The target was ribulose-phosphate 3-epimerase from the Terrabacteria group, possibly a single domain of it.

Target sequence: MFQPVKIAPSILSADFMNLQRDIEAIQAAGAGYVHVDVMDGHFVPNLTMGVPVVKQLKKITDMPLDVHLMISNPLEQLPWFLEAGADIVTVHAEAAAGYQLERAVEMIHAAGAKAAASVKPHTPVEVLAPVMAQLDMVLIMSVEPGFSGQ

Starting minibinder: KRATIVVVDKDGRELIDEVEFEFENVPEMIELLRLIADTLENGTLEDVRQAVRAFVKNSKITLLSN

Predicted structure:
Amino acid sequence: MFQPVKIAPSILSADFMNLQRDIEAIQAAGAGYVHVDVMDGHFVPNLTMGVPVVKQLKKITDMPLDVHLMISNPLEQLPWFLEAGADIVTVHAEAAAGYQLERAVEMIHAAGAKAAASVKPHTPVEVLAPVMAQLDMVLIMSVEPGFSGQ
Amino acid sequence: KRATIVVVDKDGRELIDEVEFEFENVPEMIELLRLIADTLENGTLEDVRQAVRAFVKNSKITLLSN
Repeated sequence: MFQPVKIAPSILSADFMNLQRDIEAIQAAGAGYVHVDVMDGHFVPNLTMGVPVVKQLKKITDMPLDVHLMISNPLEQLPWFLEAGADIVTVHAEAAAGYQLERAVEMIHAAGAKAAASVKPHTPVEVLAPVMAQLDMVLIMSVEPGFSGQ
Repeated sequence: KRATIVVVDKDGRELIDEVEFEFENVPEMIELLRLIADTLENGTLEDVRQAVRAFVKNSKITLLSN
């Protein structure tokens, strides 16, 4: 029931100099998604990757691209990632004040992608209530966004 | 209404579980999300699975198989 059904390894763990090899390996191992953690150094204390990587990933794999936006201005950047080919986009409620989360979900759906939301561990899940009926996915994390284990 | 809940490991590197739910009531679904989040903080994945099964059995939420 909560047994692993799909594997969505983050490409933060990949060898960036051999990313296509690593993507092919996770697909062969039964992964259902490619998880792309986008961090801007402002929303979380790390800086990772963005649109050029997503565009190239879209060319080399048919696996769905699950893009997790850990950025401070998601409404501004959403069109960039949707055009790059993101199949699922996760926006953090903490970065989308007021009606911005609702608008982000609308933008994602208008582009034909699946909309997801997440919260940092200390943010109550109740902030998702206004969009819960429209979300395709909710990302529950057991660790603060932006951490990568050694 | 349908939503998929994705649980990732403590390092954020791998999908631990992906489960789809069908629900009618947003407050009830929010309560389930809180249960999952609270249980993950202080428990194991098996604790989460047991808690979710008990919650769903006494709710209008339907657990959909993948």

Every structure and binding effect described here was computed, and none was measured in a laboratory.

We began with I30->G in the binder's first helix, which appeared to impair predicted binding severely. Isoleucine had rested against target E126, L128, A129 and M132, and with glycine no reliable pose emerged. Glycine probably both emptied this largely nonpolar contact and weakened the helix. The starting design remained the parent.

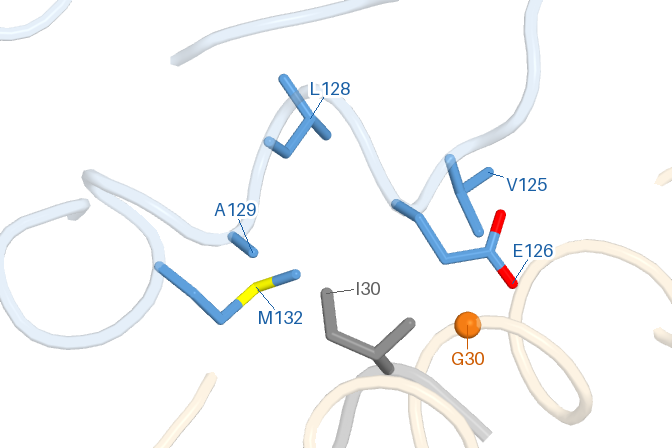
I30->G beside target E126, L128, A129 and M132, with the old side chain in gray, the new in orange and target residues in blue. Dashes in these pictures mark polar contacts in a single prediction; the text goes by what most predictions agree on, which may be fewer bonds.

Next came T4->N, in the binder's first strand, and the result was a looser predicted binder than the parent. Both residues made backbone hydrogen bonds to target D136 and V138 and lay against target M137, so the contacts did not explain the loss. Asparagine may simply suit a strand less well than a beta-branched residue does.

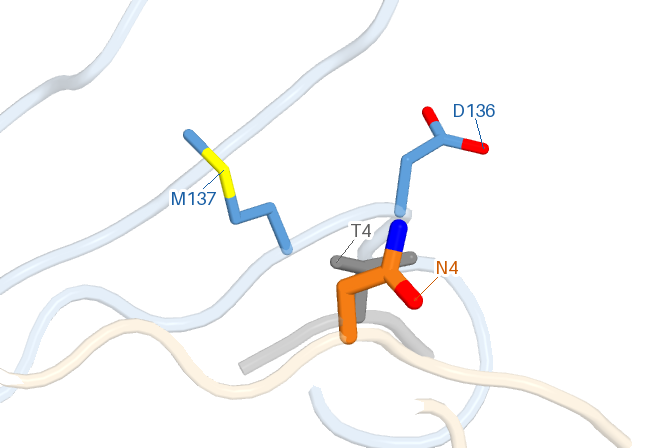
T4->N beside target D136 and M137.

With V8->F/L33->F applied, predicted binding was sharply reduced. Binder V8 had touched target L139 and M141 while pairing with the backbone of target I140, and binder L33 had reached from the first helix to target V125 and V138. The variant had no dependable pose. Either ring might have crowded the interface.

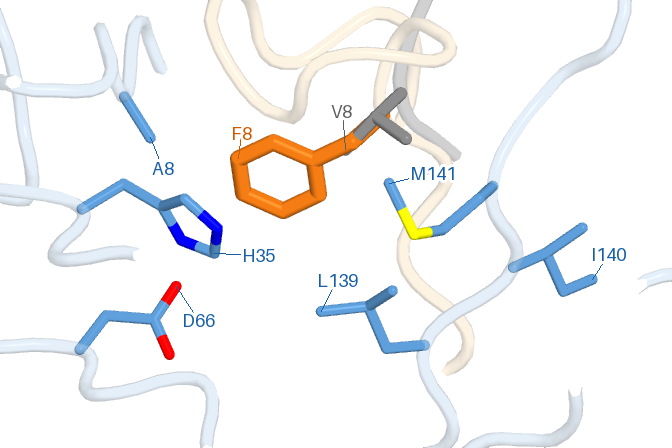
V8->F near target L139, I140 and M141.

Relative to the parent, V26->W seemed to strongly disfavor complex formation in the model. Valine, on the binder's first helix, had fitted against target A129 and M132. Tryptophan left the pose uncertain, suggesting too little room for so large a ring against the target's helix.

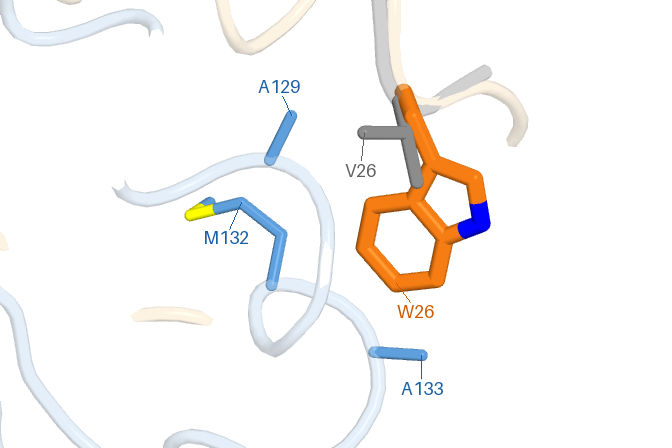
V26->W beside target A129, M132 and A133.

R34->K, on the same binder helix, appeared to have no effect on predicted binding. Lysine lost arginine's packing against target E126 but kept the salt bridge, so a positive charge was perhaps enough here. The parent kept its arginine.

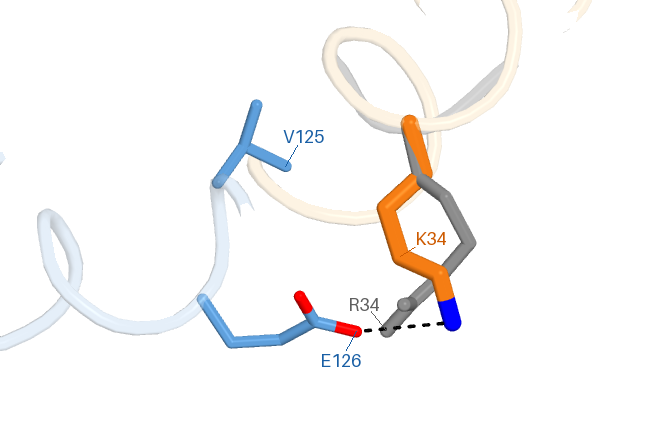
R34->K beside target V125 and E126.

We then came to V7->P/V48->P, which gave a far looser predicted binder. Binder V7 had only grazed target I140, and V48, in the binder's second helix, had no lasting target contact, yet no credible pose survived. Proline lacks an amide hydrogen and restricts the backbone, so it could have disrupted the first strand, the helix or both.

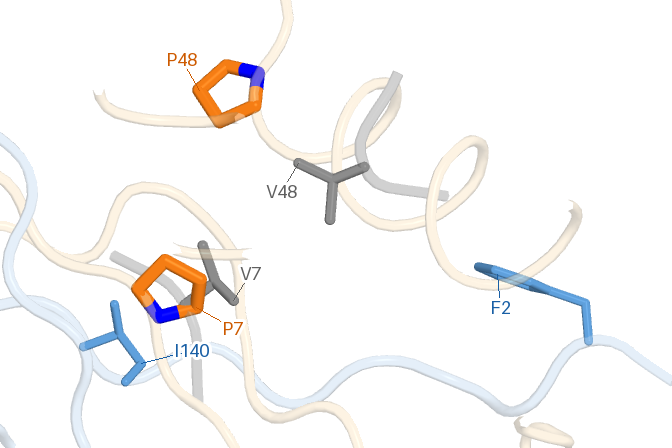
V7->P/V48->P with target F2 and I140.

With V8->L/L15->M, predicted binding was maintained. Leucine kept valine's contacts with target L139, I140 and M141 and added a backbone hydrogen bond to target S142, while methionine, in the binder's second strand, lost the contact with target K6. A gain and a loss may have canceled, or neither mattered much. The parent was unchanged.

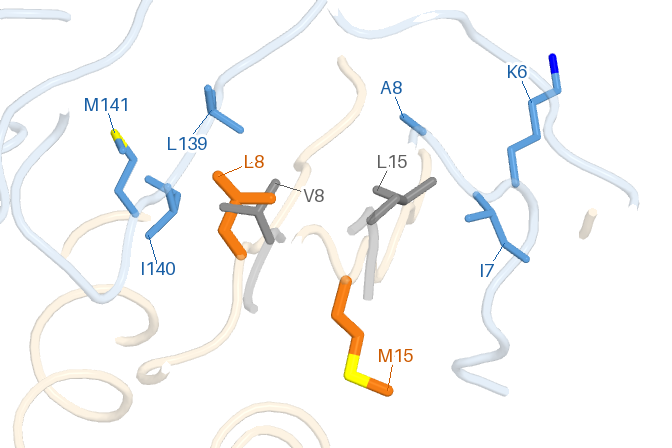
V8->L/L15->M with target K6, L139, I140 and M141.

Compared with the parent, I5->V seemed to favor complex formation in the model, and this variant became the new parent. In the binder's first strand, both side chains merely brushed target V138 and I140. The contacts offered no explanation for the gain.

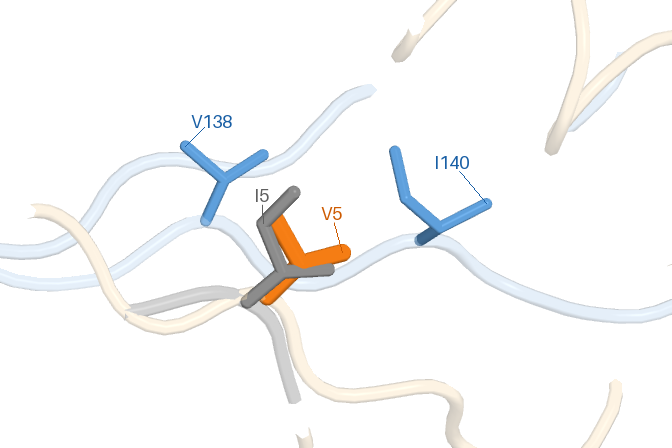
I5->V beside target V138 and I140.

K1->M/A3->V appeared to improve predicted binding, and both substitutions were carried forward. At the start of the binder's first strand, methionine lay against target A133, as lysine had. Alanine had hardly reached the target, whereas valine packed against target M132 and M137. Filling that hydrophobic space was a plausible cause, though the two changes were not separated.

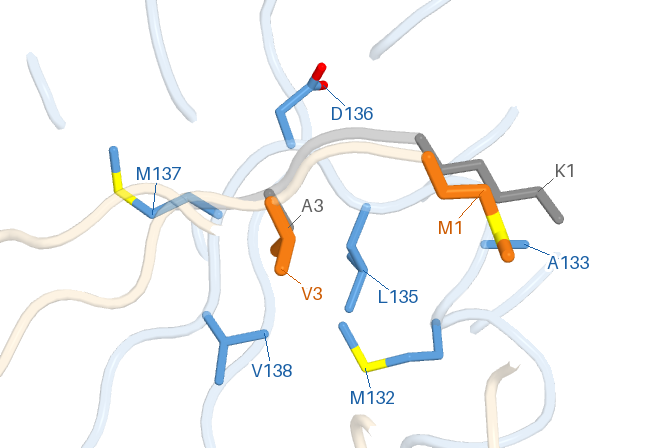
K1->M/A3->V with target M132, A133, L135, D136 and M137.

For V6->T/I16->N, the result was about as tight a predicted binder as the parent, which stayed in place. Threonine, shaped much like valine, preserved the backbone bonds to target V138 and I140 and the contact with target M137, and also touched target L139. Asparagine, in the binder's second strand, gave up only a glancing contact with target V5.

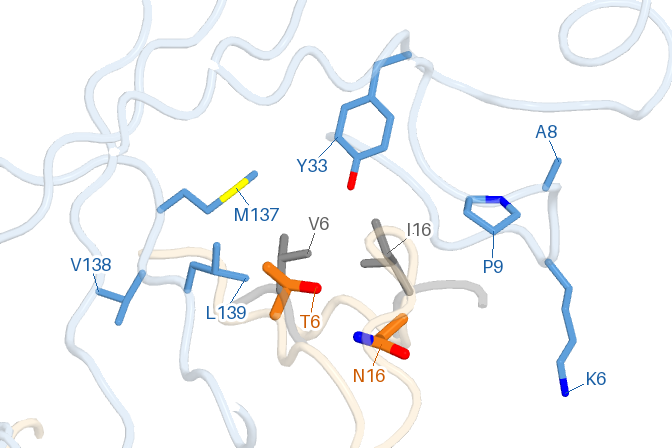
V6->T/I16->N with target M137, V138 and L139.

With I30->F/L63->A applied, predicted binding fell steeply. Binder I30 had sat against target E126, L128, A129 and M132, whereas binder L63, in a loop, had scarcely touched target M1. No pose could be trusted afterward. Together with the glycine result, this suggested that position 30 needed a closely fitted side chain, although L63->A may have contributed.

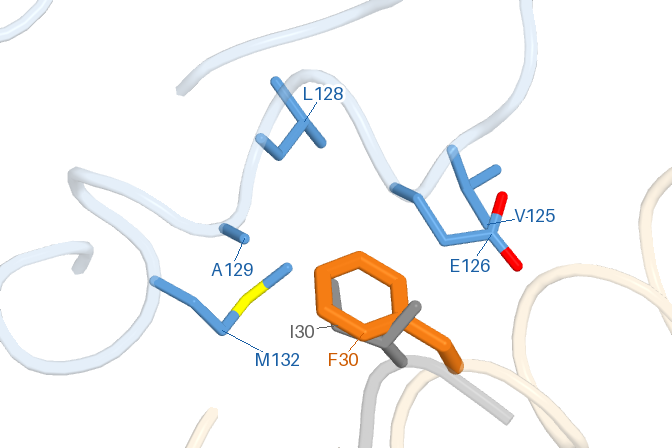
I30->F beside target E126, L128, A129 and M132.

Relative to the parent, F23->E seemed to favor the modeled complex, and it was adopted. Phenylalanine, in the loop before the binder's first helix, had lain on target M132; glutamate lay on target A133 instead, and the pose shifted. Binder V3 gained contact with target D136, and binder R13 a hydrogen bond to target H35, while others disappeared, including the bond from binder E18 to target Y33. The benefit may have come from this resettling, since the glutamate made no salt bridge to the target.

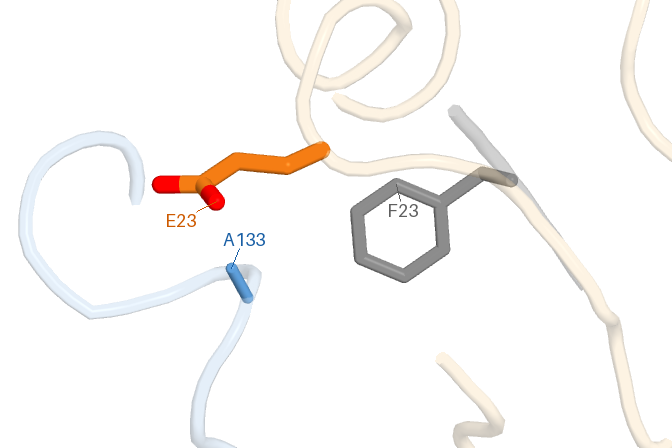
F23->E beside target A133, with the old binder laid onto the new pose.

F21->Y, in the binder's second strand, appeared to make no difference to predicted binding and was not kept. Phenylalanine had packed against target M132 and A133, while tyrosine formed a hydrogen bond to the backbone of target M132. One interaction apparently compensated for the other.

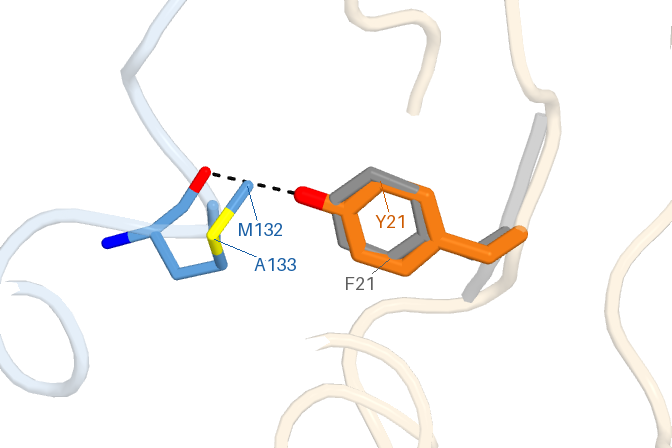
F21->Y beside target M132 and A133.

Then came V5->I, which yielded about as tight a predicted binder as the parent. Either residue only skimmed target V138, and binder L15 lost a contact with target P4. Valine stayed, but since undoing the earlier substitution cost nothing evident, its advantage was either dependent on context or uncertain.

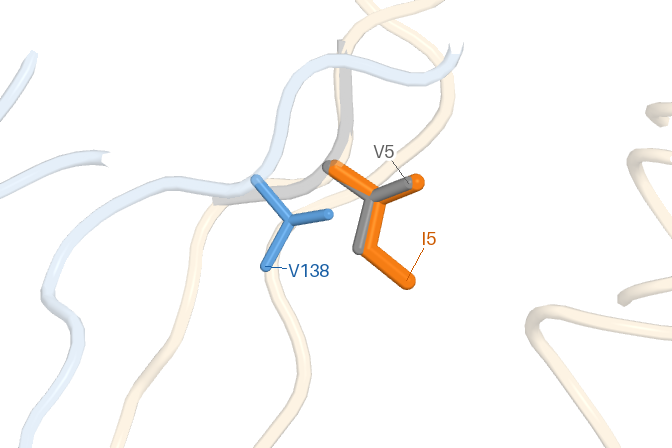
V5->I beside target V138.

With F21->M/A37->G, predicted binding was reduced. Methionine held on to target M132 but not A133, and glycine, in the binder's first helix, lost a faint contact with target V125. Binder V3 also drew away from target L135 and D136. Losing the ring, loosening the helix or both could have outweighed the new contacts made by binder V26 and I30.

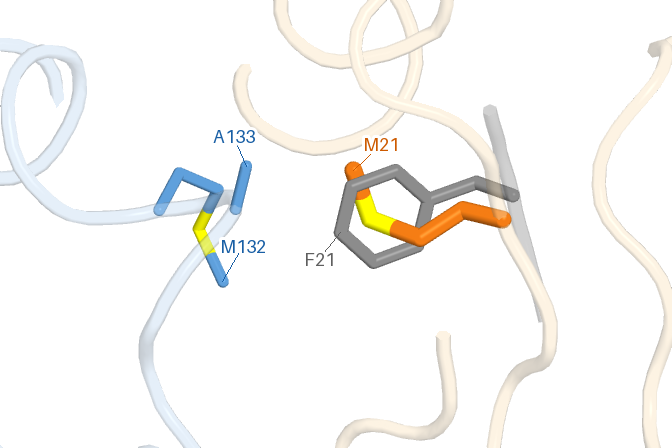
F21->M beside target M132 and A133.

Against the parent, V3->F/V8->E seemed to disfavor complex formation in the model. Phenylalanine traded target M137 for V138, and binder F21 lost contact with target A133. Glutamate kept the backbone pairing and added a hydrogen bond to target S148, but no longer packed on target L139. Excess bulk at position 3 or a charge beside hydrophobic residues at position 8 might have been responsible.

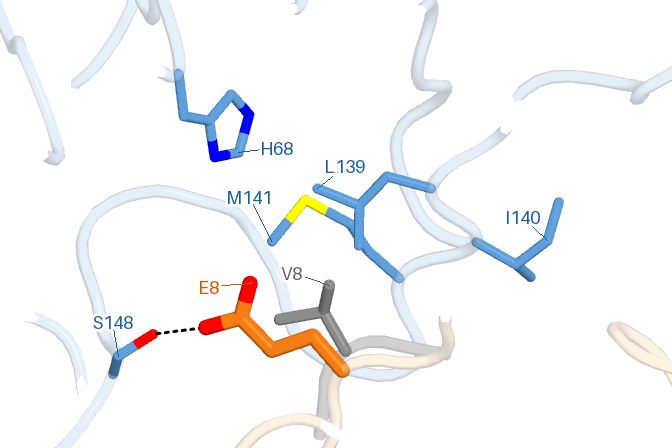
V8->E near target L139, I140, M141 and S148.

M1->K/R13->D appeared to leave predicted binding unchanged, and the parent stood. Lysine touched target A133 just as methionine had. Aspartate, in the binder's second strand, gave up arginine's hydrogen bond to target H35 and salt bridge to target D66, while binder V5 and L15 picked up contacts with target F2. Neither original side chain seemed essential, which hinted that A3->V had mattered more in the earlier pair.

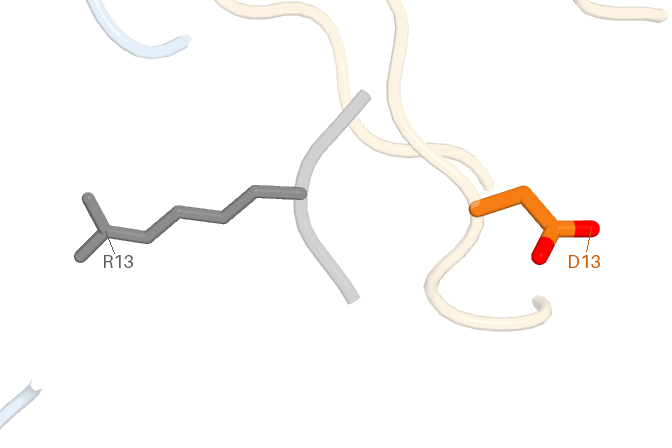
R13->D with the old binder laid onto the new pose and no target residue near enough to be drawn.

T4->I/D17->E produced a tighter predicted binder and became the parent. Isoleucine kept the backbone bonds to target D136 and V138 and the contact with target M137; position 17, in the binder's second strand, had no stable target contact before or after. Elsewhere, binder K10 gained a backbone bond to target S142 and binder L40 reached target M141, while binder V8 and R13 lost some contacts. A hydrophobic, beta-branched residue beside the target's methionine would also fit asparagine's poorer showing, but the substitution was not tested alone.

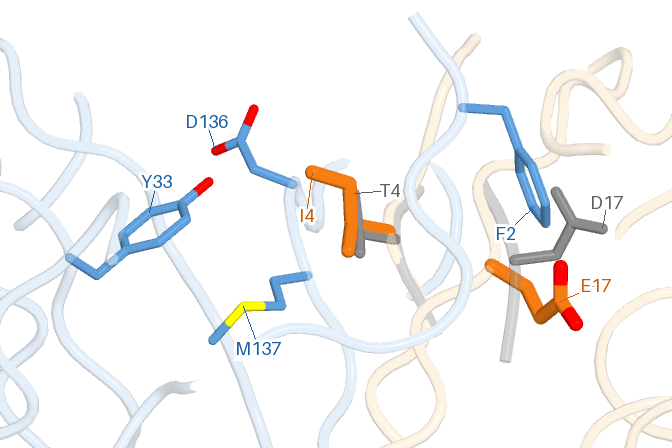
T4->I/D17->E with target F2, Y33, D136 and M137.

With L33->Y/I36->L applied to the binder's first helix, predicted binding was reduced. Tyrosine added target M132 and I140 to leucine's contacts with target V125 and V138, and position 36 stayed on target I140. However, binder V3 lost target M132 and L135. The ring may have displaced neighboring packing, though neither aromatic tried at position 33 was tested by itself.

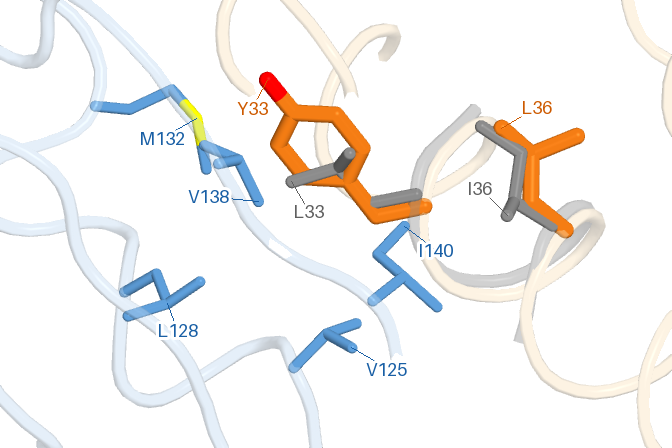
L33->Y/I36->L with target V125, M132, V138 and I140.

The best design overall was therefore the variant that introduced T4->I/D17->E. It carried K1->M/A3->V/T4->I/I5->V/D17->E/F23->E and was predicted to bind far better than the starting design, with a confidently modeled interface.

Final sequence: MRVIVVVVDKDGRELIEEVEFEEENVPEMIELLRLIADTLENGTLEDVRQAVRAFVKNSKITLLSN

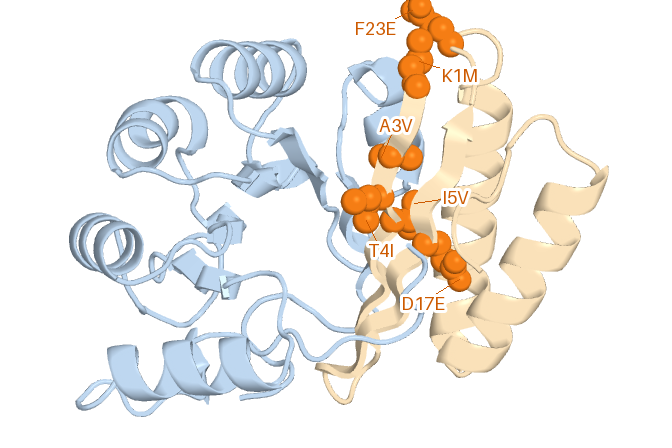
The whole final complex, with the target in pale blue, the binder in pale orange and the side chains that differ from the start as orange spheres.

So what did this target want? The predictions favored a binder strand paired with the target's backbone from D136 to S142, through binder positions 4, 6 and 8. They favored compact, mostly hydrophobic side chains along it: valine at 3 against target M132 and M137, isoleucine at 4, valine or threonine at 6, and valine or leucine at 8.

Alongside that strand, the predictions favored a binder helix with aliphatic V26, I30, L33 and I36 covering target V125, A129, M132, V138 and I140, and arginine or lysine at 34 facing target E126. Near target M132 and A133, they favored an aromatic ring at binder position 21 and glutamate over phenylalanine at 23. Binder positions 1 and 13 seemed tolerant.

The predictions disfavored glycine at binder position 30, tryptophan at 26 and asparagine at 4. Variants with aromatic rings at 3, 8, 30 or 33, glutamate at 8, glycine at 37, or prolines in the strand and helix also fared worse, though each of those changes came with another. In these models, a close fit appeared to matter more than added contacts.